The target is a DUF1127 domain-containing protein from Rhodobacterales.

Target sequence: MEVIEDEHTSIERSCTMTSIIARLRTAAAKRAAYNRTVAEISRMPLDVALDLNIYRGDAEKIAYRAVYGA

Starting binder: DSEEEIKKEAKLADKLMEKVEKKAENVSDEKMDIIGKIVALYLIANYIVKEGKATEKKLKKILKIMEEYFEELNQ

A model of the two together, with the target as the first chain:
């Protein structure tokens, strides 16, 4: 991960790869990300879900952990 | 499944997210929906890694789907 913290001493900031995730700071942004993640898991084709070892019946549980569990 | 291969795939996903972020600055509502899908997949990848269940195959699968959505974003 070469780009992360290339400029440790310059600007205190997350690397660019986390800036979209950093924008999930508000409750509204987190709720929107949660809803989208639920939708993506729920409509995931069966072959994809099997390849990822994801049970689509757990969409809300997984989405909650993906968005709020950090 | 070596941790080196997993780290390689994670780095590729991070680089793709950098490109997605640059594209997100001025996009239509239609393309904003595509960005949301890419972000959701990235969050799913992070979840799999945090659960200790990541493999090279899983991350490659997610990255391929993210890249397909990214190509839609460029159209």
């Amino acid at each position: 991960m070469e780009v992360i913290e290339d400029e440790h001493t310059s600007i205190e900031r997350s690397c660019t790869m986390t800036s979209i995730i950093a924008r999930l700071r508000t409750a509204a942004a987190k709720r929107a990300a949660y809803n989208r993640t639920v939708a993506e898991i729920s409509r995931m084709p069966l072959d994809v879900a099997l390849d990822l070892n994801i049970y689509r019946g757990d969409a809300e549980k997984i989405a909650y952990r993906a968005v709020y569990g950090a | 499944d070596s941790e080196e291969e997993i780290k390689k795939e994670a780095k590729l996903a991070d680089k793709l997210m950098e490109k997605v972020e640059k594209k997100a600055e001025n996009v239509s509502d239609e393309k904003m929906d595509i960005i949301g899908k890419i972000v959701a997949l990235y969050l799913i990848a992070n979840y799999i890694v945090k659960e200790g269940k990541a493999t090279e195959k899983k991350l490659k699968k997610i990255l391929k789907i993210m890249e397909e959505y990214f190509e839609e974003l460029n159209q």

All structures and changes in binding described here are computed predictions, not laboratory measurements.

## Candidate 1

Problem: What happens when the starting binder, our first reference, takes D14V/E21Q/I44F/K58N across its three helices?

Solution: A large predicted loss, and the reference stands. There, binder D14 touches target M1, E21 forms a salt bridge with target R23, I44 rests against target T37 and I41, and K58 meets target L52. The candidate cannot be placed reliably, so its contacts are unknown. Phenylalanine may crowd the space that isoleucine fills, but no single mutation can be blamed.

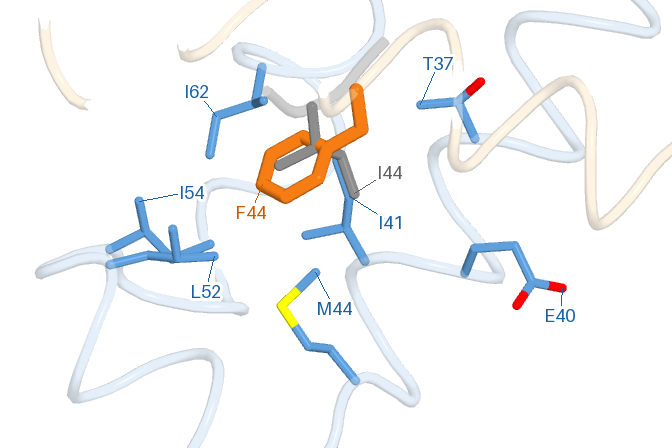
I44F near target T37, I41 and M44, with the old side chain gray, the new one orange and target residues blue. These views use one predicted model apiece and draw its polar contacts as dashes; only those that persist from model to model count as bonds in the text.

## Candidate 2

Problem: How does the binder fare with A40S/K61I, in helices 2 and 3?

Solution: The pair is computed to be strongly favorable and becomes the reference. Binder A40 simply lies against target T37 and E40, whereas serine hydrogen-bonds to T37, including its backbone. Binder I61 gives up lysine's salt bridge to target D51 and its contact with V48, but stays against D51 and L52. A small hydroxyl beside threonine and a branched hydrocarbon beside leucine are both plausible benefits, though their shares cannot be separated.

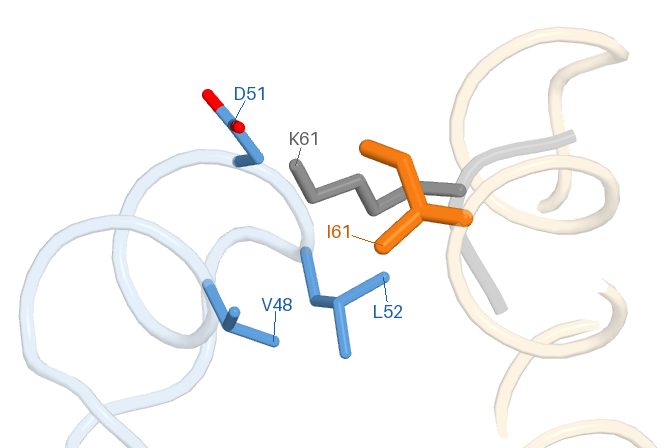
K61I beside target V48, D51 and L52.

## Candidate 3

Problem: What would you expect from K7I/I48Y, in helices 1 and 2?

Solution: The predicted loss is large, so neither mutation is kept. In the reference, binder K7 lies against target V3 and I4, while I48 only grazes target L52 and I54. No dependable complex emerges for the candidate. Perhaps a tyrosine ring needs more room than position 48 offers, although losing the lysine could also matter.

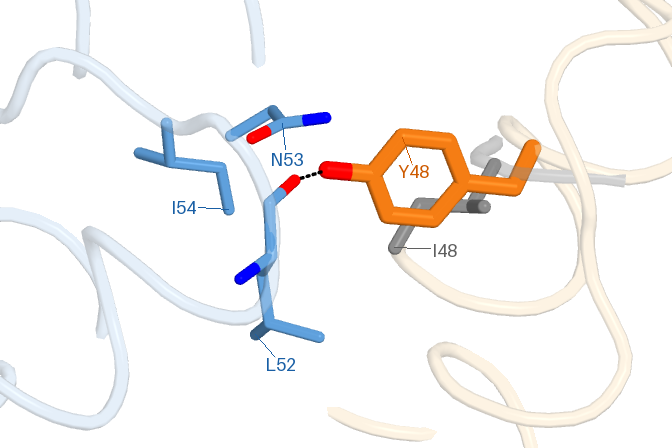
I48Y with target L52, N53 and I54.

## Candidate 4

Problem: S40Y/I61H puts rings at both recently changed positions. Gain or loss?

Solution: A large computed loss, which leaves the reference in place. The mutations replace the serine that hydrogen-bonds to target T37 and the isoleucine that sits against target D51 and L52. With the binding arrangement now uncertain, we can only infer that tyrosine is too bulky for the serine's place, or that histidine is a poorer partner for leucine.

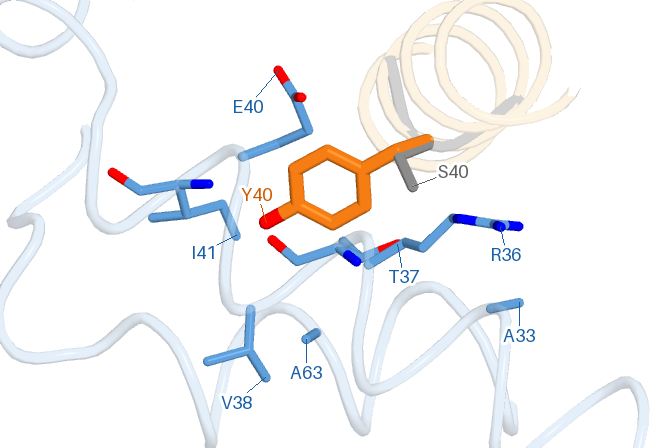
S40Y, with the variant laid onto the earlier design's pose, among target A33, R36, T37 and E40.

## Candidate 5

Problem: Where does S40I/L59N, in helices 2 and 3, take the design?

Solution: It is computed to be highly unfavorable and is dropped. Isoleucine lacks the hydroxyl that binder S40 offers target T37, and asparagine replaces a leucine that touches target M1. The candidate has no trustworthy placement. The result fits a need for a small residue at 40, but a polar residue at 59 might also unsettle the binder's helices.

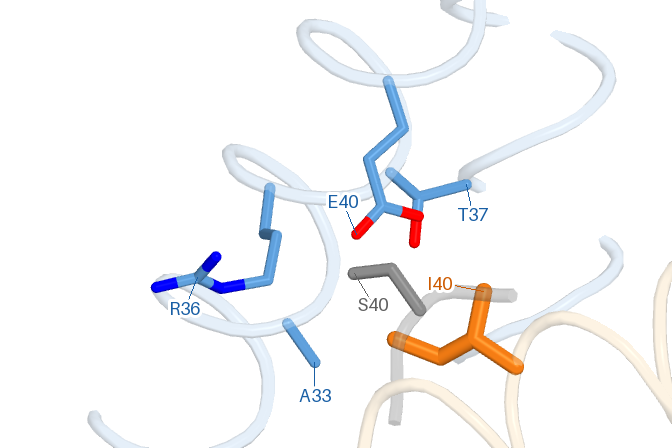
S40I near target A33, R36, T37 and E40.

## Candidate 6

Problem: I35A/I61F shrinks a side chain in helix 2 and enlarges one in helix 3. What follows?

Solution: A large predicted loss follows, and the reference holds. Binder A35 loses a faint contact with target I20, and F61 touches target V48 and L52 in place of D51 and L52. Elsewhere, binder L43 leaves target L24, and hydrogen bonds from binder E21 and Y69 to target S19 and R43, respectively, disappear. The pair may disturb the fit well beyond its own sites.

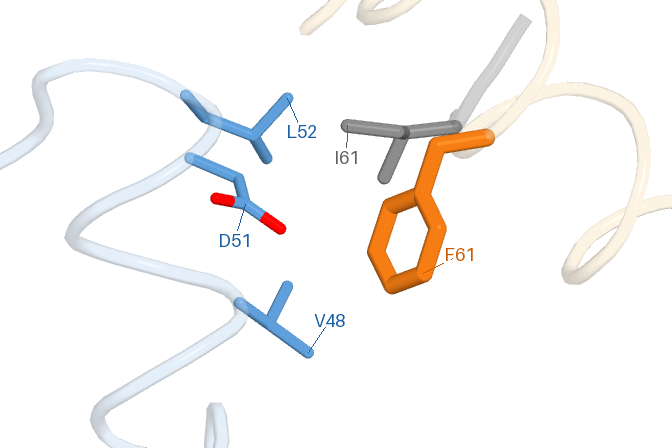
I61F alongside target V48, D51 and L52.

## Candidate 7

Problem: Does K7Y/K37R, in helices 1 and 2, help or hurt?

Solution: Predicted binding is essentially unchanged, and the pair is not adopted. Binder Y7 loses lysine's contacts with target V3 and I4, suggesting that these matter little. Binder R37 leans on target R43 where lysine leans on target E40, and still holds a positive charge near that positive arginine.

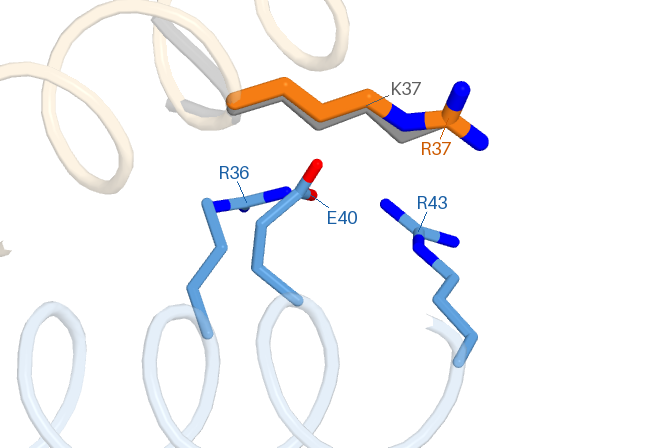
K37R with target R36, E40 and R43.

## Candidate 8

Problem: D14N/N46E removes a negative charge from helix 1 and adds one to helix 2. What is the effect?

Solution: The change is computed to be very unfavorable, so we keep the reference. Both original residues merely brush target M1. Afterward, binder N14 brushes target S14, E46 has no consistent partner, and L43 loses contact with target I21. These modest differences do not readily explain so large an effect.

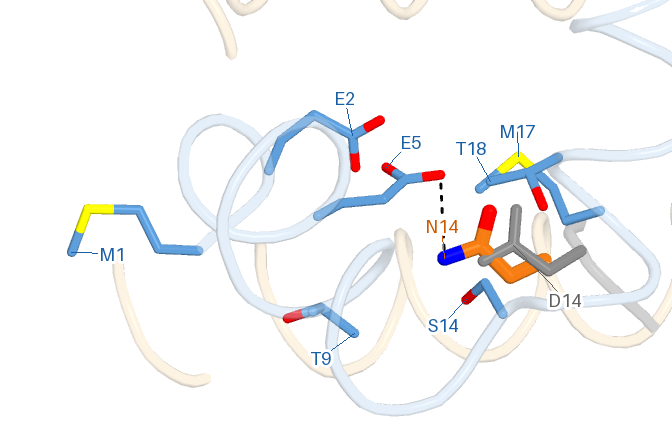
D14N near target M1, S14 and M17.

## Candidate 9

Problem: What do you predict for E21N/L43S, in helices 1 and 2?

Solution: The candidate shows a large predicted loss and is set aside. The binder shifts, and N21 touches target I20 in place of glutamate's hydrogen bond to the backbone of target S19. Binder L43 nestles against target I21 and L24, whereas serine only skims target A66. Losing that hydrophobic packing is a plausible cause, though it is not tested alone.

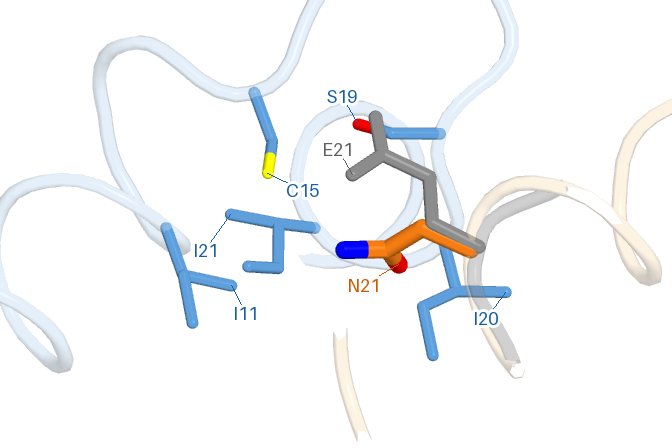
E21N, with the old binder laid onto the new pose, near target S19, I20 and I21.

## Candidate 10

Problem: How about N46T/L59P, in helices 2 and 3?

Solution: This brings a large computed loss, and the reference is retained. Both positions lose touch with target M1. Binder V39 and L43 also part from target I20 and I21, although binder I48 settles against target L52. Proline cannot donate a backbone hydrogen bond, so it may distort helix 3.

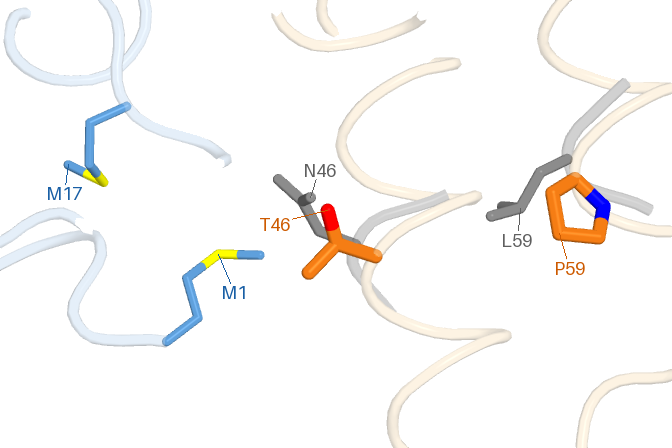
N46T and L59P with target M1 and M17.

## Candidate 11

Problem: Both mutations in V39S/I48L fall in helix 2. Which way does the prediction go?

Solution: Toward a predicted gain, making this the new reference. Binder S39 gives up valine's contact with target I20, and L48 lightly touches target L52 but no longer I54. The binder also repositions, and its E21 loses the hydrogen bond to the backbone of target S19. The local contacts do not explain the improvement.

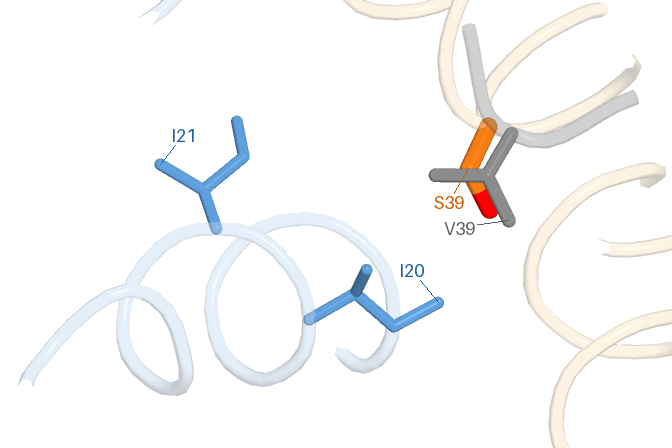
V39S beside target I20 and I21.

## Candidate 12

Problem: What comes of N46D/K58F, an acid in helix 2 and an aromatic ring in helix 3?

Solution: Together they are computed to be strongly unfavorable and are discarded. In the reference, binder N46 grazes target I21 and K58 lies along target L52. The candidate yields no reliable complex. Phenylalanine might seem a natural partner for leucine, but it may fit less easily than flexible lysine, or the new charge at 46 may be responsible.

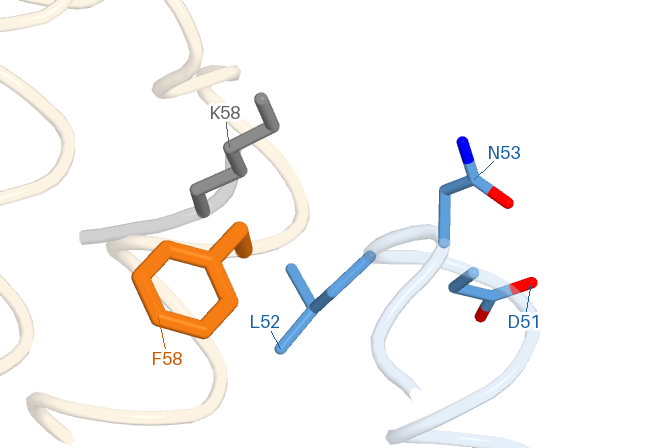
K58F near target D51, L52 and N53.

## Candidate 13

Problem: How does A13M/K50T, in helices 1 and 2, compare with the reference?

Solution: The two are computed to be about level, so the reference stays. As the binder shifts, its M13 reaches target M17, where alanine has no lasting contact, and T50 loses lysine's light touch on target G69. The effects may cancel, or both may be small.

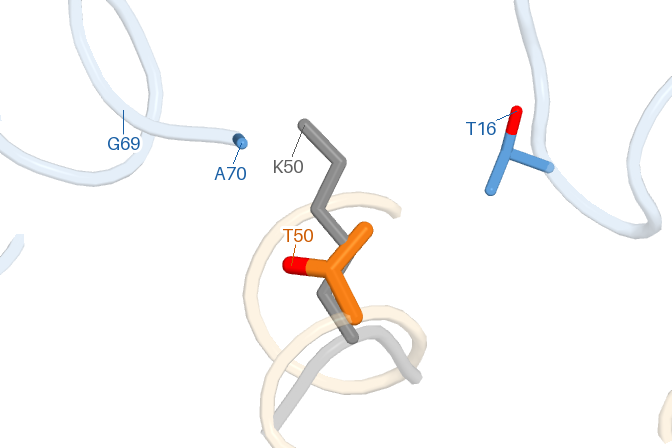
K50T with target T16, G69 and A70.

## Candidate 14

Problem: L43G/L48V replaces two leucines in helix 2. What is the result?

Solution: A large predicted loss, and neither mutation goes forward. Binder G43 trades leucine's contact with target L24 for a marginal one with A66, and V48 no longer reaches target L52. In the shifted complex, binder L41 and I65 lose target E40 and V48, respectively, although binder K37 now meets E40. Shorter side chains probably pack less well here, and glycine may loosen the helix.

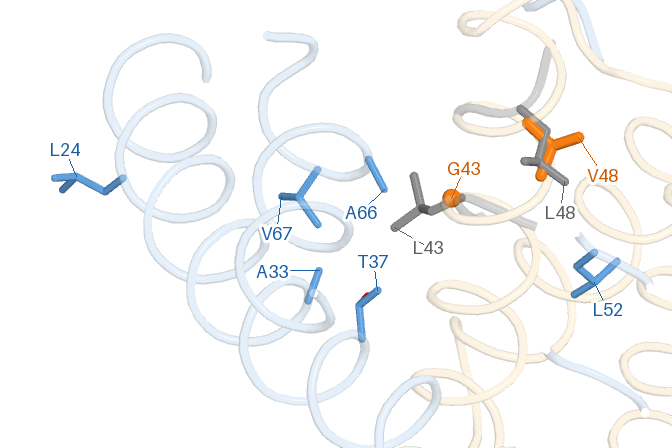
L43G and L48V among target L24, L52 and A66.

## Candidate 15

Problem: What should we expect from E21S/E25K/K37R/K50R, spanning helix 1, the following loop and helix 2?

Solution: The set is computed to be favorable and becomes the reference. With the binder repositioned, R37 forms a salt bridge to target E40 while remaining against the positive R43. Binder R50 goes beyond lysine's slight contact with target G69, hydrogen-bonding to the backbone of target R65 and touching A70. Binder S21 loses glutamate's contact with target I20 and salt bridge to R23, while position 25 has no stable partner before or after. The arginines may outweigh those losses, but K37R brings no net predicted gain in candidate 7, so its value may depend on context.

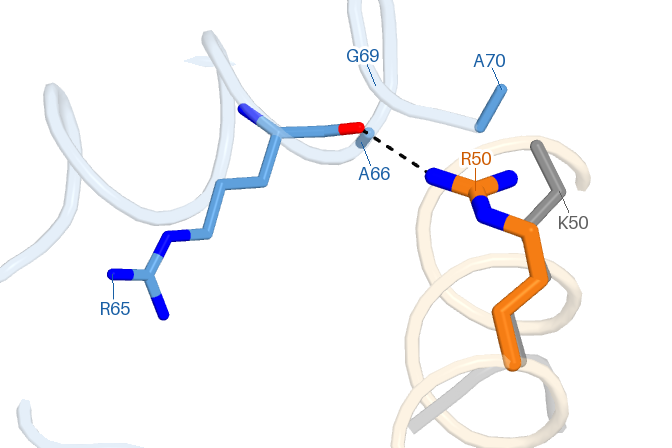
K50R beside target R65, A66, G69 and A70.

## Candidate 16

Problem: What does R37Y/S40D do, on neighboring turns of helix 2?

Solution: It produces a large predicted loss, leaving the reference unchanged. Tyrosine cannot reproduce the salt bridge from binder R37 to target E40. Aspartate replaces the serine bonded to target T37 and would bring a negative charge close to E40. Repulsion is a reasonable guess, but the complex is too uncertain to show it.

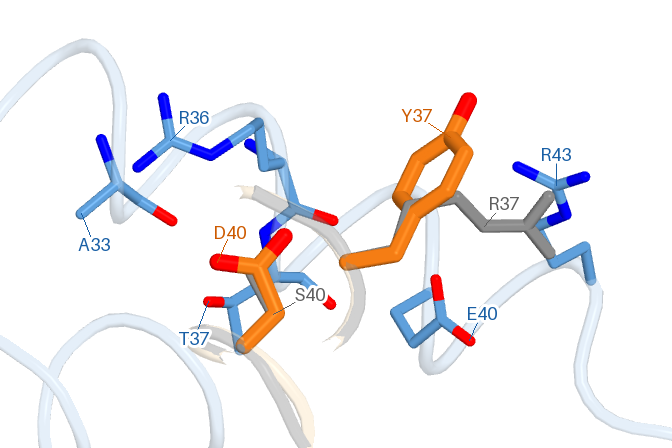
S40D and R37Y, with the variant laid onto the earlier design's pose, near target T37, E40 and R43.

## What the target wants

The best design is candidate 15, a large predicted gain over the start, carrying E21S/E25K/K37R/V39S/A40S/I48L/K50R/K61I.

Final binder: DSEEEIKKEAKLADKLMEKVSKKAKNVSDEKMDIIGRISSLYLIANYLVREGKATEKKLKIILKIMEEYFEELNQ

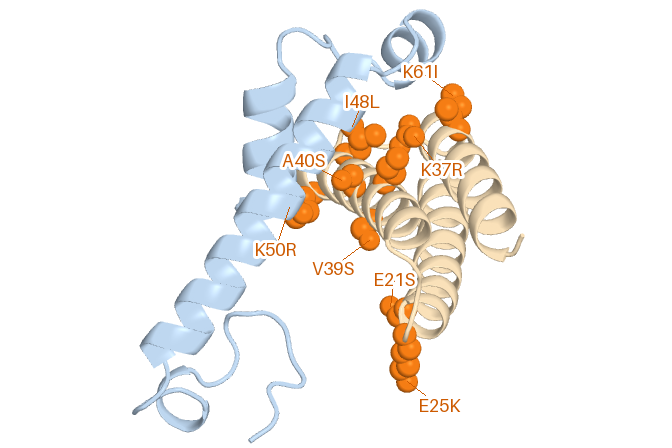
The whole final complex, with the target pale blue, the binder pale orange and side chains that differ from the start as orange spheres.

The predictions favor an interface carried by binder helices 2 and 3. On helix 2, they favor a small hydrogen-bonding serine at 40 facing target T37, with arginines at 37 and 50 reaching target E40 and the backbone of target R65. Binder L41 rests on target E40, I44 on target T37 and I41, and the aromatic Y47 on target I62, R65 and A66. On helix 3, binder K58 and the branched hydrophobic I61 and I62 gather around target L52, while binder I65 covers target V48.

The predictions disfavor candidates with bulky or acidic residues at binder position 40, rings at 44, 48, 58 or 61, acids at 46, serine or glycine at 43, and asparagine or proline at 59. Because every mutation arrives with others, these preferences are inferences from combinations. Together they point to well-formed helices, nonpolar side chains of moderate size around target I41 and L52, and polar groups placed where the target offers a partner.